The target is a DNA-binding response regulator from Actinomycetes.

Target sequence: MIRVLLGQRGRLLREALAAVMSAEDDLDVVAELAHADDVLPAARRDRPHVAVLDVALPGTLAVTELCPALCDALPACGVLILLDRHSGAGIGRALARLAPRVGLLGAETSPFDLIESVRQLARGEPVLDAEVAVAALTAGENPLTDRECEVLRMAIDGAPAKEIAQRLYLSAGTVRNYLSRILAKTGARTRIEAIRIAQESGWI

Starting minibinder sequence: GVTPRERRELYAYARRLQAAADKLQRLQDALDVEKGVLGEDDRDLLRFVSAFKQALLRKVADLRRRRRQ

Predicted complex (target, then binder):
């Protein structure tokens, strides 16, 4: 029996993923969480074999900080990250360095590919979506930090600094400082230009 | 051909997949009842859940075909 911890921000998708995995007689969803801050306490308590996590799970730690912490806390636990359509090559590249304990699946993963990936990680086998691997290999050196990338990805939809701050559990002033640093690092004059530069360069 | 035990296992699995697909349909229906104008992210989510549902249903059909063989 493979014990699965599921962390997904959206209730609809979280319930759908749980239903799909629960149909498999070798998978047991032992926890369902909506916030990154709950992941480590729940993982220590429930001791899952695999944690399936939303790349954009809200909380004080970004997924790039949470994954190493989870790997350190539970050395036998595999971590499967579900990328979304906003995920750039940069976050995939950062997380791919944590293979084979951290596996990555792209936004168009089928339910049966998800299930098989959980089984592969539980066996200690690497999981990396080919599209994600290609994007990570072709990305140039990224001058943005992981947190700066996260802030910039949320700006894609036009979210104001206050909304970004709420989602990332930061102050609005802190988000504005990140945006200012992003402009300087990308050489952009505007958020729209910074987004374009980062997307074209594969940083987001 | 499959053994009688294998046939029972295929049937049981197909029933579990059908139940999961039915739950996905109910989740979609609940959102449809609540909806006004959906944003792009909500429509993307519904497409994702619908694709998962259809993949489950295709597998159920395949398992039922194998069971009859």
């Amino acid at each position: 029996m493979i014990r699965v911890l599921l962390g997904q921000r959206g209730r609809l998708l979280r319930e759908a993923l749980a239903a799909v995995m629960s149909a498999e007689d070798d998978l047991d969803v032992v926890a369902e969480l909506a916030h990154a801050d709950d992941v480590l306490p729940a993982a220590r308590r429930d001791r899952p074999h695999v944690a399936v996590l939303d790349v954009a799970l809200p909380g004080t730690l970004a997924v790039t900080e949470l994954c190493p912490a989870l790997c350190d806390a539970l050395p036998a636990c595999g971590v499967l990250i579900l990328l979304d359509r906003h995920s750039g090559a940069g976050i995939g590249r950062a997380l791919a360095r944590l293979a084979p304990r951290v596996g990555l699946l792209g936004a168009e993963t089928s339910p049966f590919d998800l299930i098989e990936s959980v089984r592969q990680l539980a066996r200690g086998e690497p999981v990396l979506d080919a599209e994600v691997a290609v994007a990570a290999l072709t990305a140039g050196e990224n001058p943005l930090t992981d947190r700066e990338c996260e802030v910039l990805r949320m700006a894609i939809d036009g979210a104001p600094a206050k909304e970004i701050a709420q989602r990332l559990y930061l102050s609005a002033g802190t988000v504005r400082n990140y945006l200012s640093r992003i402009l300087a690092k990308t050489g952009a004059r505007t958020r729209i230009e910074a987004i374009r530069i980062a997307q074209e360069s594969g940083w987001i | 051909g499959v053994t009688p035990r294998e046939r029972r296992e295929l049937y049981a699995y197909a029933r579990r997949l059908q139940a999961a697909a039915d739950k996905l349909q109910r989740l979609q229906d609940a959102l449809d009842v609540e909806k006004g104008v959906l944003g792009e992210d909500d429509r993307d989510l519904l497409r994702f859940v619908s694709a998962f549902k259809q993949a489950l249903l295709r597998k159920v059909a395949d398992l039922r075909r194998r069971r009859r063989q």

Every structure and effect described here comes from computational prediction of the interface, not from measurement.

## Mutant 1

In the binder's second helix, Leu45 rests against target Leu12, and Lys59 against target Phe112. What do L45M and K59S do together?

Prediction: The pair is strongly deleterious, leaving no reliable binding pose. Serine may be too short to cover Phe112, or methionine may fit poorly; the effects cannot be separated.

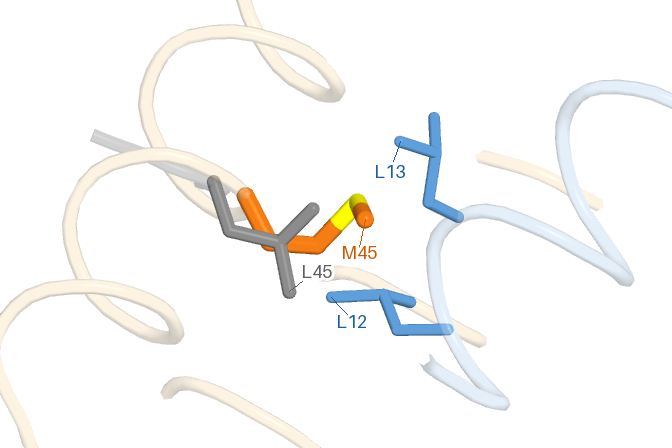
L45M overlaid on the parent's pose near target Leu12 and Leu13, with the old side chain gray, the new one orange and target residues blue. In every panel, a dashed line is a polar contact in that particular model; the text follows the consensus of the predictions, so the two can differ.

## Mutant 2

Binder Glu40 grazes target Arg85, while Leu56 lies against target Phe112. How do E40W and L56W fare?

Prediction: This mutant is expected to bind far worse and cannot be placed with confidence. Either bulky tryptophan could crowd the interface.

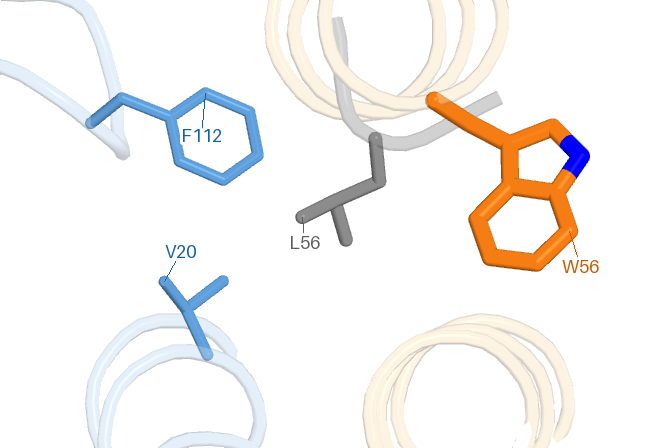
L56W overlaid on the parent's pose near target Val20 and Phe112.

## Mutant 3

Binder Leu45 makes a hydrophobic contact with target Leu12. What follows from the polar substitution L45Q?

Prediction: L45Q is strongly beneficial, and this mutant becomes the parent. Gln45 fits against target Gly10, Leu12 and Leu13 and hydrogen-bonds to the backbone of both leucines. Binder Leu24, Leu46 and Val49 also gain contacts. The amide probably anchors the helix by satisfying backbone groups that a leucine side chain cannot.

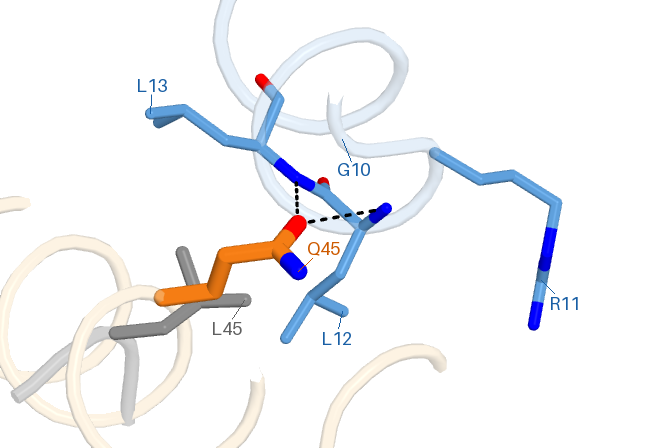
L45Q beside target Gly10, Arg11, Leu12 and Leu13.

## Mutant 4

In the binder's first helix, Leu17 meets target Phe112, and Leu24 meets target Ala16 and Val20. What is the effect of L17H with L24Y?

Prediction: Modelled binding is far worse, with no dependable pose. Polar histidine may suit Phe112 poorly, although this pair alone cannot assign the blame.

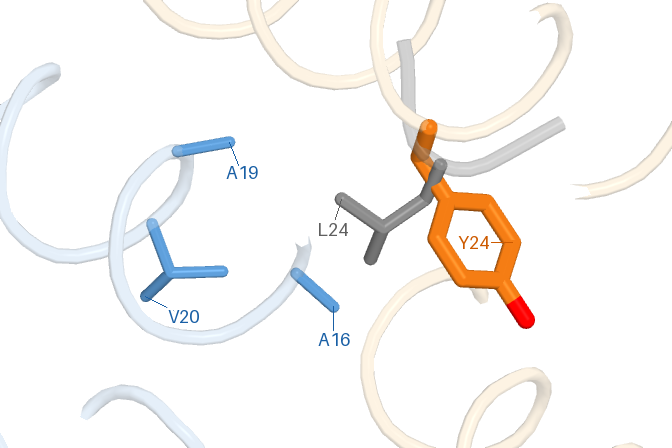
L24Y overlaid on the parent's pose near target Ala16, Ala19 and Val20.

## Mutant 5

Binder Arg16 hydrogen-bonds to the backbone of target Ala23 and forms a salt bridge with Asp25; binder Glu34 pairs with target Arg11. What happens with R16Y and E34D?

Prediction: The combination is highly deleterious, and the binder's placement becomes uncertain. Tyrosine cannot replace arginine's charge, a plausible cause, while the shorter aspartate may also matter.

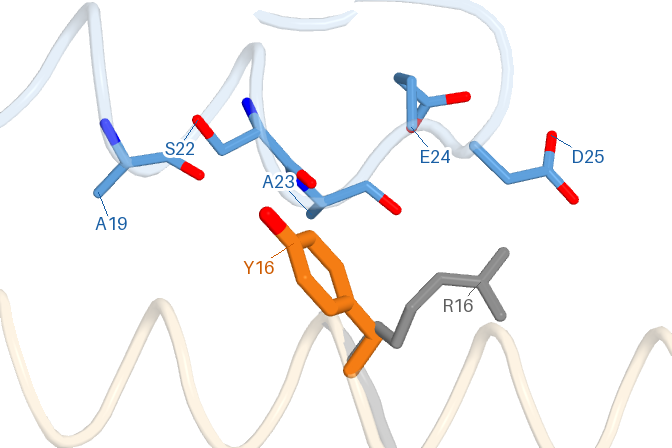
R16Y overlaid on the parent's pose near target Ala23, Glu24 and Asp25.

## Mutant 6

Binder Leu27 touches target Leu12, Glu15 and Ala16. How does L27K compare with the parent?

Prediction: Far worse binding is expected, and no clear pose emerges. Lysine could in principle pair with Glu15, but burying a charge beside Leu12 and Ala16 probably costs more.

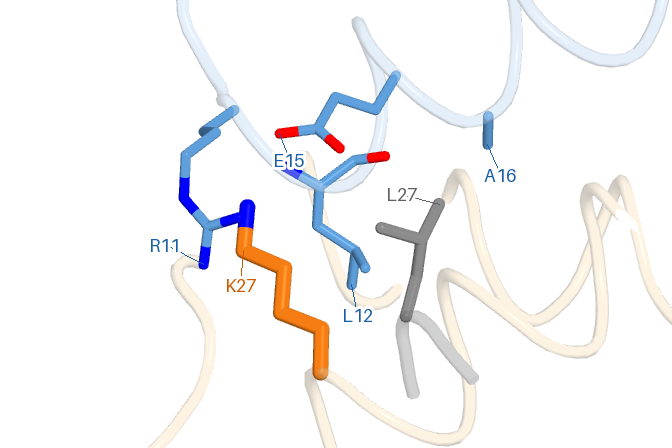
L27K overlaid on the parent's pose near target Leu12, Glu15 and Ala16.

## Mutant 7

Binder Phe52 sits among target Leu17, Ser110, Pro111 and Leu114. What does F52D do?

Prediction: The mutation is severely deleterious, giving no trustworthy complex. The likely reason is that a small, charged group replaces an aromatic ring in a largely nonpolar pocket.

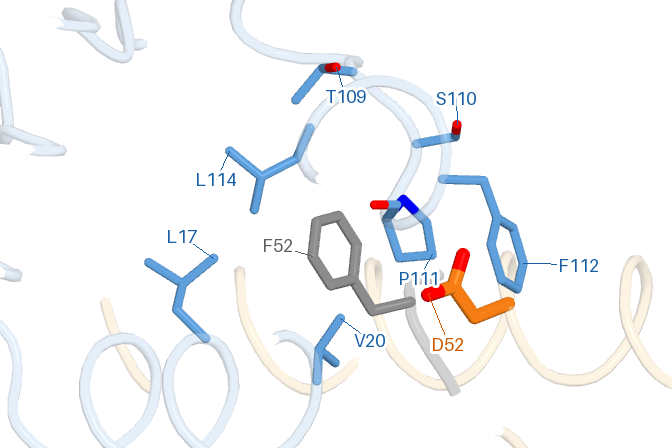
F52D overlaid on the parent's pose near target Leu17, Ser110, Pro111 and Leu114.

## Mutant 8

F52Q puts an uncharged amide where the binder's ring meets target Leu17 and Pro111. What is the result?

Prediction: This mutant is also computed to bind far worse, with an unreliable pose. Charge alone therefore seems not to be the problem; the pocket appears to need hydrophobic bulk.

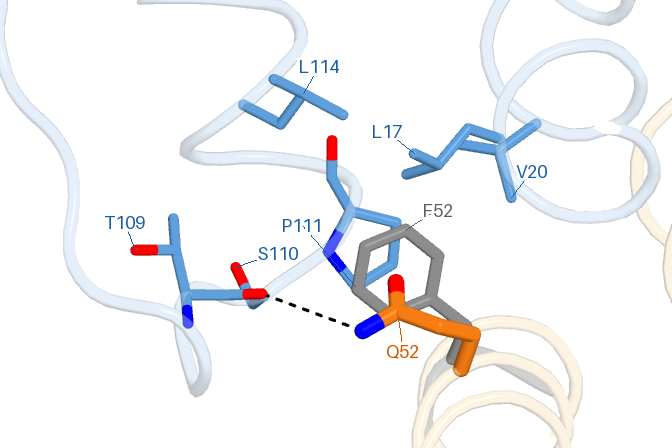
F52Q among target Leu17, Ser110, Pro111 and Leu114.

## Mutant 9

Binder Gln45 hydrogen-bonds to the backbone of target Leu12 and Leu13. How does Q45R fare?

Prediction: Q45R is strongly deleterious. Arg45 still touches Leu13 but loses the hydrogen bonds and approaches the positive target Arg9, while binder Leu46 and Val49 lose contacts. Lost anchoring and repulsion probably both contribute.

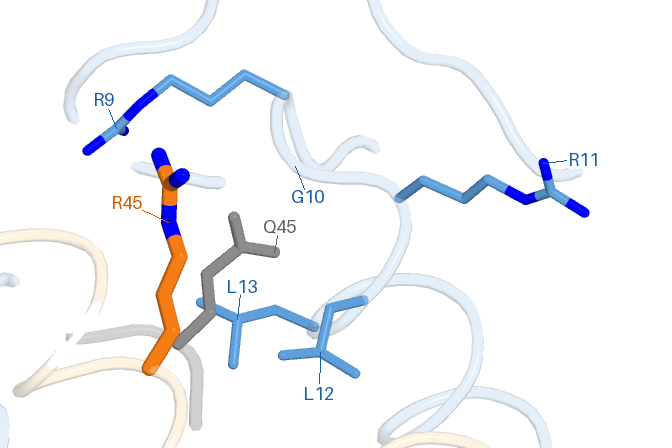
Q45R beside target Arg9, Leu12 and Leu13.

## Mutant 10

Binder Gln28 only brushes target Leu12, and Phe48 leans on target Leu13. What comes of Q28M with F48Q?

Prediction: The pair is beneficial and joins L45Q in the parent. Gln48 keeps the Leu13 contact, Met28 remains at the fringe of Leu12, and binder Leu24 and Leu27 lose some packing. These contacts do not explain the gain, and neither mutation can be credited alone.

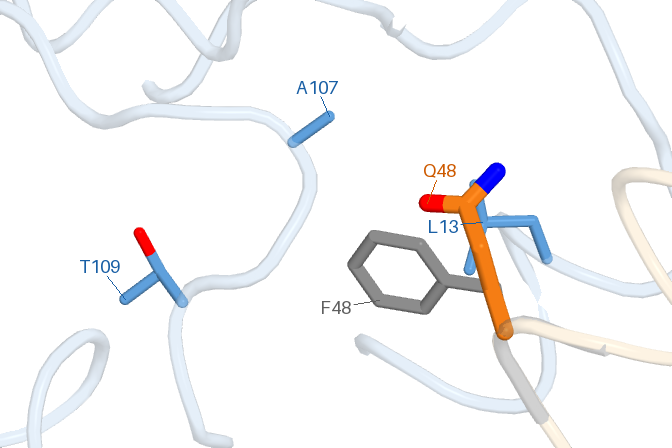
F48Q near target Leu13, Ala107 and Thr109.

## Mutant 11

Binder Arg16 engages target Ala23 and Asp25, and Leu27 now rests on target Glu15. What do R16E and L27Q do?

Prediction: Expected binding is much worse. Glu16 loses the hydrogen bond and salt bridge, and Gln27 hardly reaches the target. An acid near target Glu24 and Asp25 is probably unfavorable, and reduced packing at binder position 27 may add to the loss.

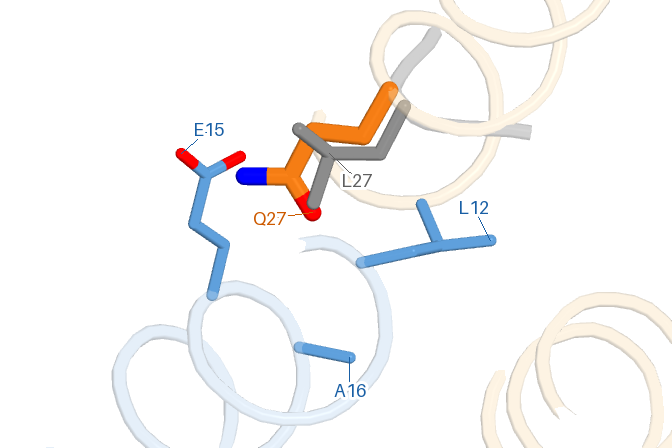
L27Q near target Leu12, Glu15 and Ala16.

## Mutant 12

Neither Asp32 nor Arg67 of the binder contacts the target consistently. What is the effect of D32I with R67A?

Prediction: The mutant is modelled to bind better, so both mutations enter the parent. Neither new residue makes a lasting contact, but binder Leu24 regains target Val20 and binder Leu31 reaches target Leu12. The effect may be indirect, perhaps through the stability or arrangement of the helices.

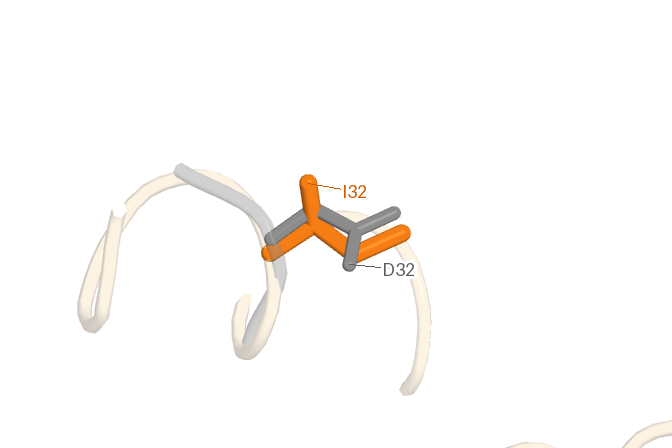
D32I, with no target residue near enough to draw.

## Mutant 13

Binder Leu56 and Lys59 both lie against target Phe112. How do L56M and K59V compare?

Prediction: Together they are neutral, and the parent is kept. Both still meet Phe112, and Met56 also reaches target Val20. Moderately sized nonpolar side chains apparently suffice here, without lysine's charge.

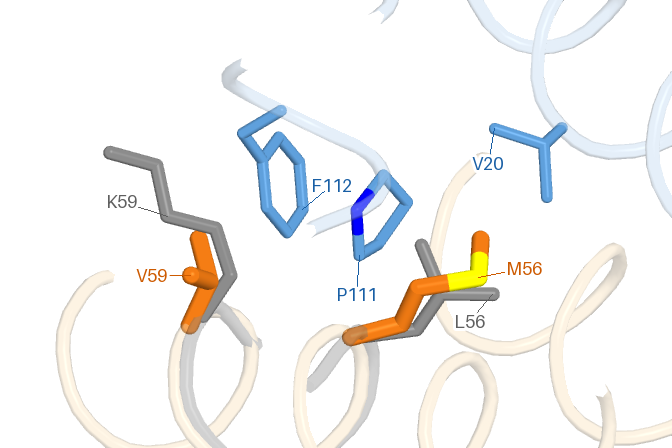
L56M and K59V near target Val20, Pro111 and Phe112.

## Mutant 14

Binder Tyr13 lies against target Glu24 and hydrogen-bonds to it, while Glu34 now only skims target Arg11. What follows from Y13D and E34W?

Prediction: The pair is deleterious. Neither new residue holds a target contact, and binder Arg16 switches its salt bridge from target Asp25 to Glu24. Replacing Glu24's hydrogen-bond partner with another acid is the likelier cause.

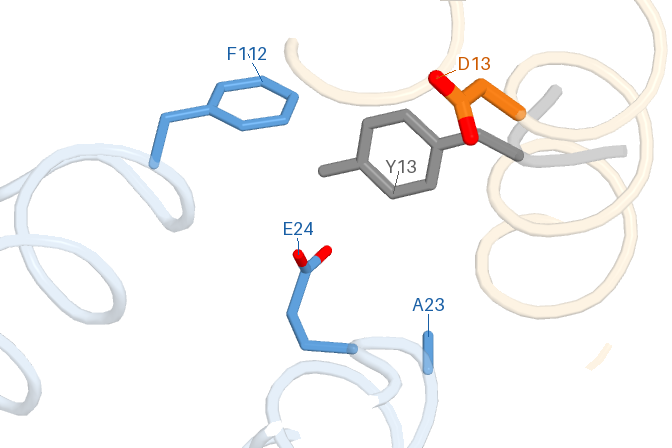
Y13D near target Ala23, Glu24 and Phe112.

## Mutant 15

Binder Glu34 is marginally in touch with target Arg11, and Glu40 now forms a salt bridge with target Arg85. What happens with E34F and E40D?

Prediction: Computed binding is about the same, so the parent stays. Both contacts disappear, suggesting that neither contributes much.

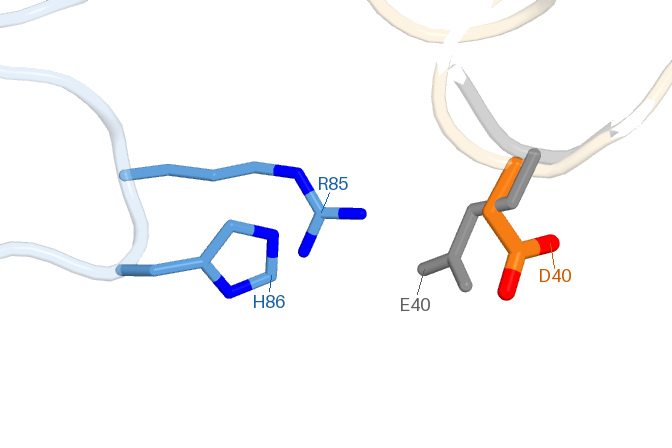
E40D near target Arg85 and His86.

## Mutant 16

Binder Leu24 covers target Ala16 and Val20, while Arg47 sits near the like-charged target Arg85. What do L24Y and R47K do?

Prediction: The pair is neutral and is not carried forward. Tyr24 contacts Ala16 and hydrogen-bonds to its backbone, and Lys47 has no regular target partner. Tolerance of tyrosine here points to L17H as the problem in mutant 4, though the parents differ.

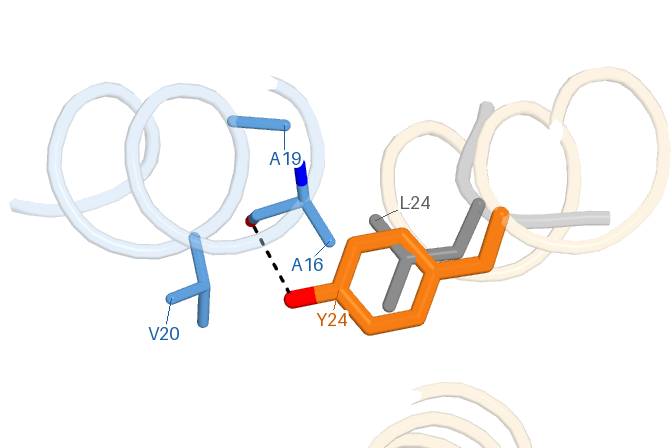
L24Y near target Ala16, Ala19 and Val20.

## Mutant 17

Binder Glu34 lies just within reach of target Arg11. What does E34D do alone?

Prediction: E34D is neutral, leaving the parent unchanged. Asp34 makes no persistent contact. This suggests that R16Y drove the loss in mutant 5, although Glu34 had a salt bridge in that earlier parent.

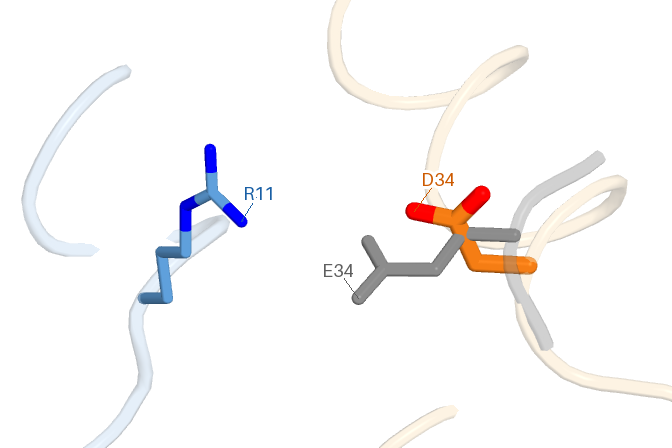
E34D near target Arg11.

## What the target favors

The best design is mutant 12, carrying Q28M, D32I, L45Q, F48Q and R67A. It is predicted to bind far better than the start, with a confidently modelled interface.

Final sequence: GVTPRERRELYAYARRLQAAADKLQRLMDALIVEKGVLGEDDRDQLRQVSAFKQALLRKVADLRRRARQ

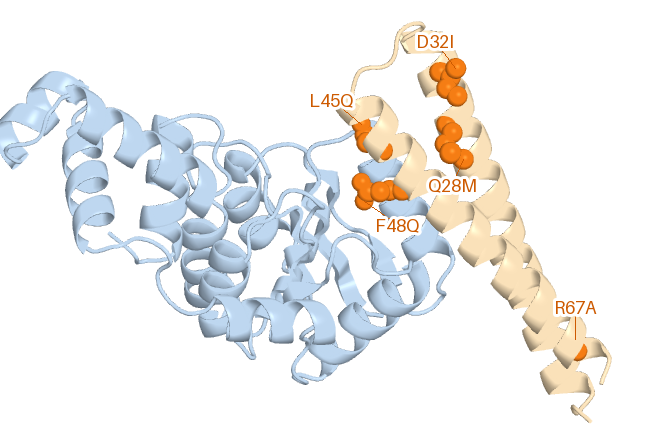
The final complex, with the target pale blue, the binder pale orange and side chains that differ from the start as orange spheres.

On the binder's second helix, the predictions favor glutamine at position 45, bonded to the backbone of target Leu12 and Leu13, and a large hydrophobic residue such as Phe52 against target Leu17 and Pro111. On the first helix, they favor nonpolar Leu27. Paired mutations also support binder Tyr13 and Arg16 as partners for the acidic target Glu24 and Asp25, and aliphatic packing from binder positions 17, 56 and 59 around target Phe112. Binder positions 24, 34, 40 and 47 accept some variation, and position 48 need not be aromatic.

The predictions disfavor arginine at binder position 45, lysine at 27, and aspartate or glutamine at 52. With less certainty, they also argue against acids at 13 and 16, tyrosine at 16, histidine at 17 and tryptophan at 56.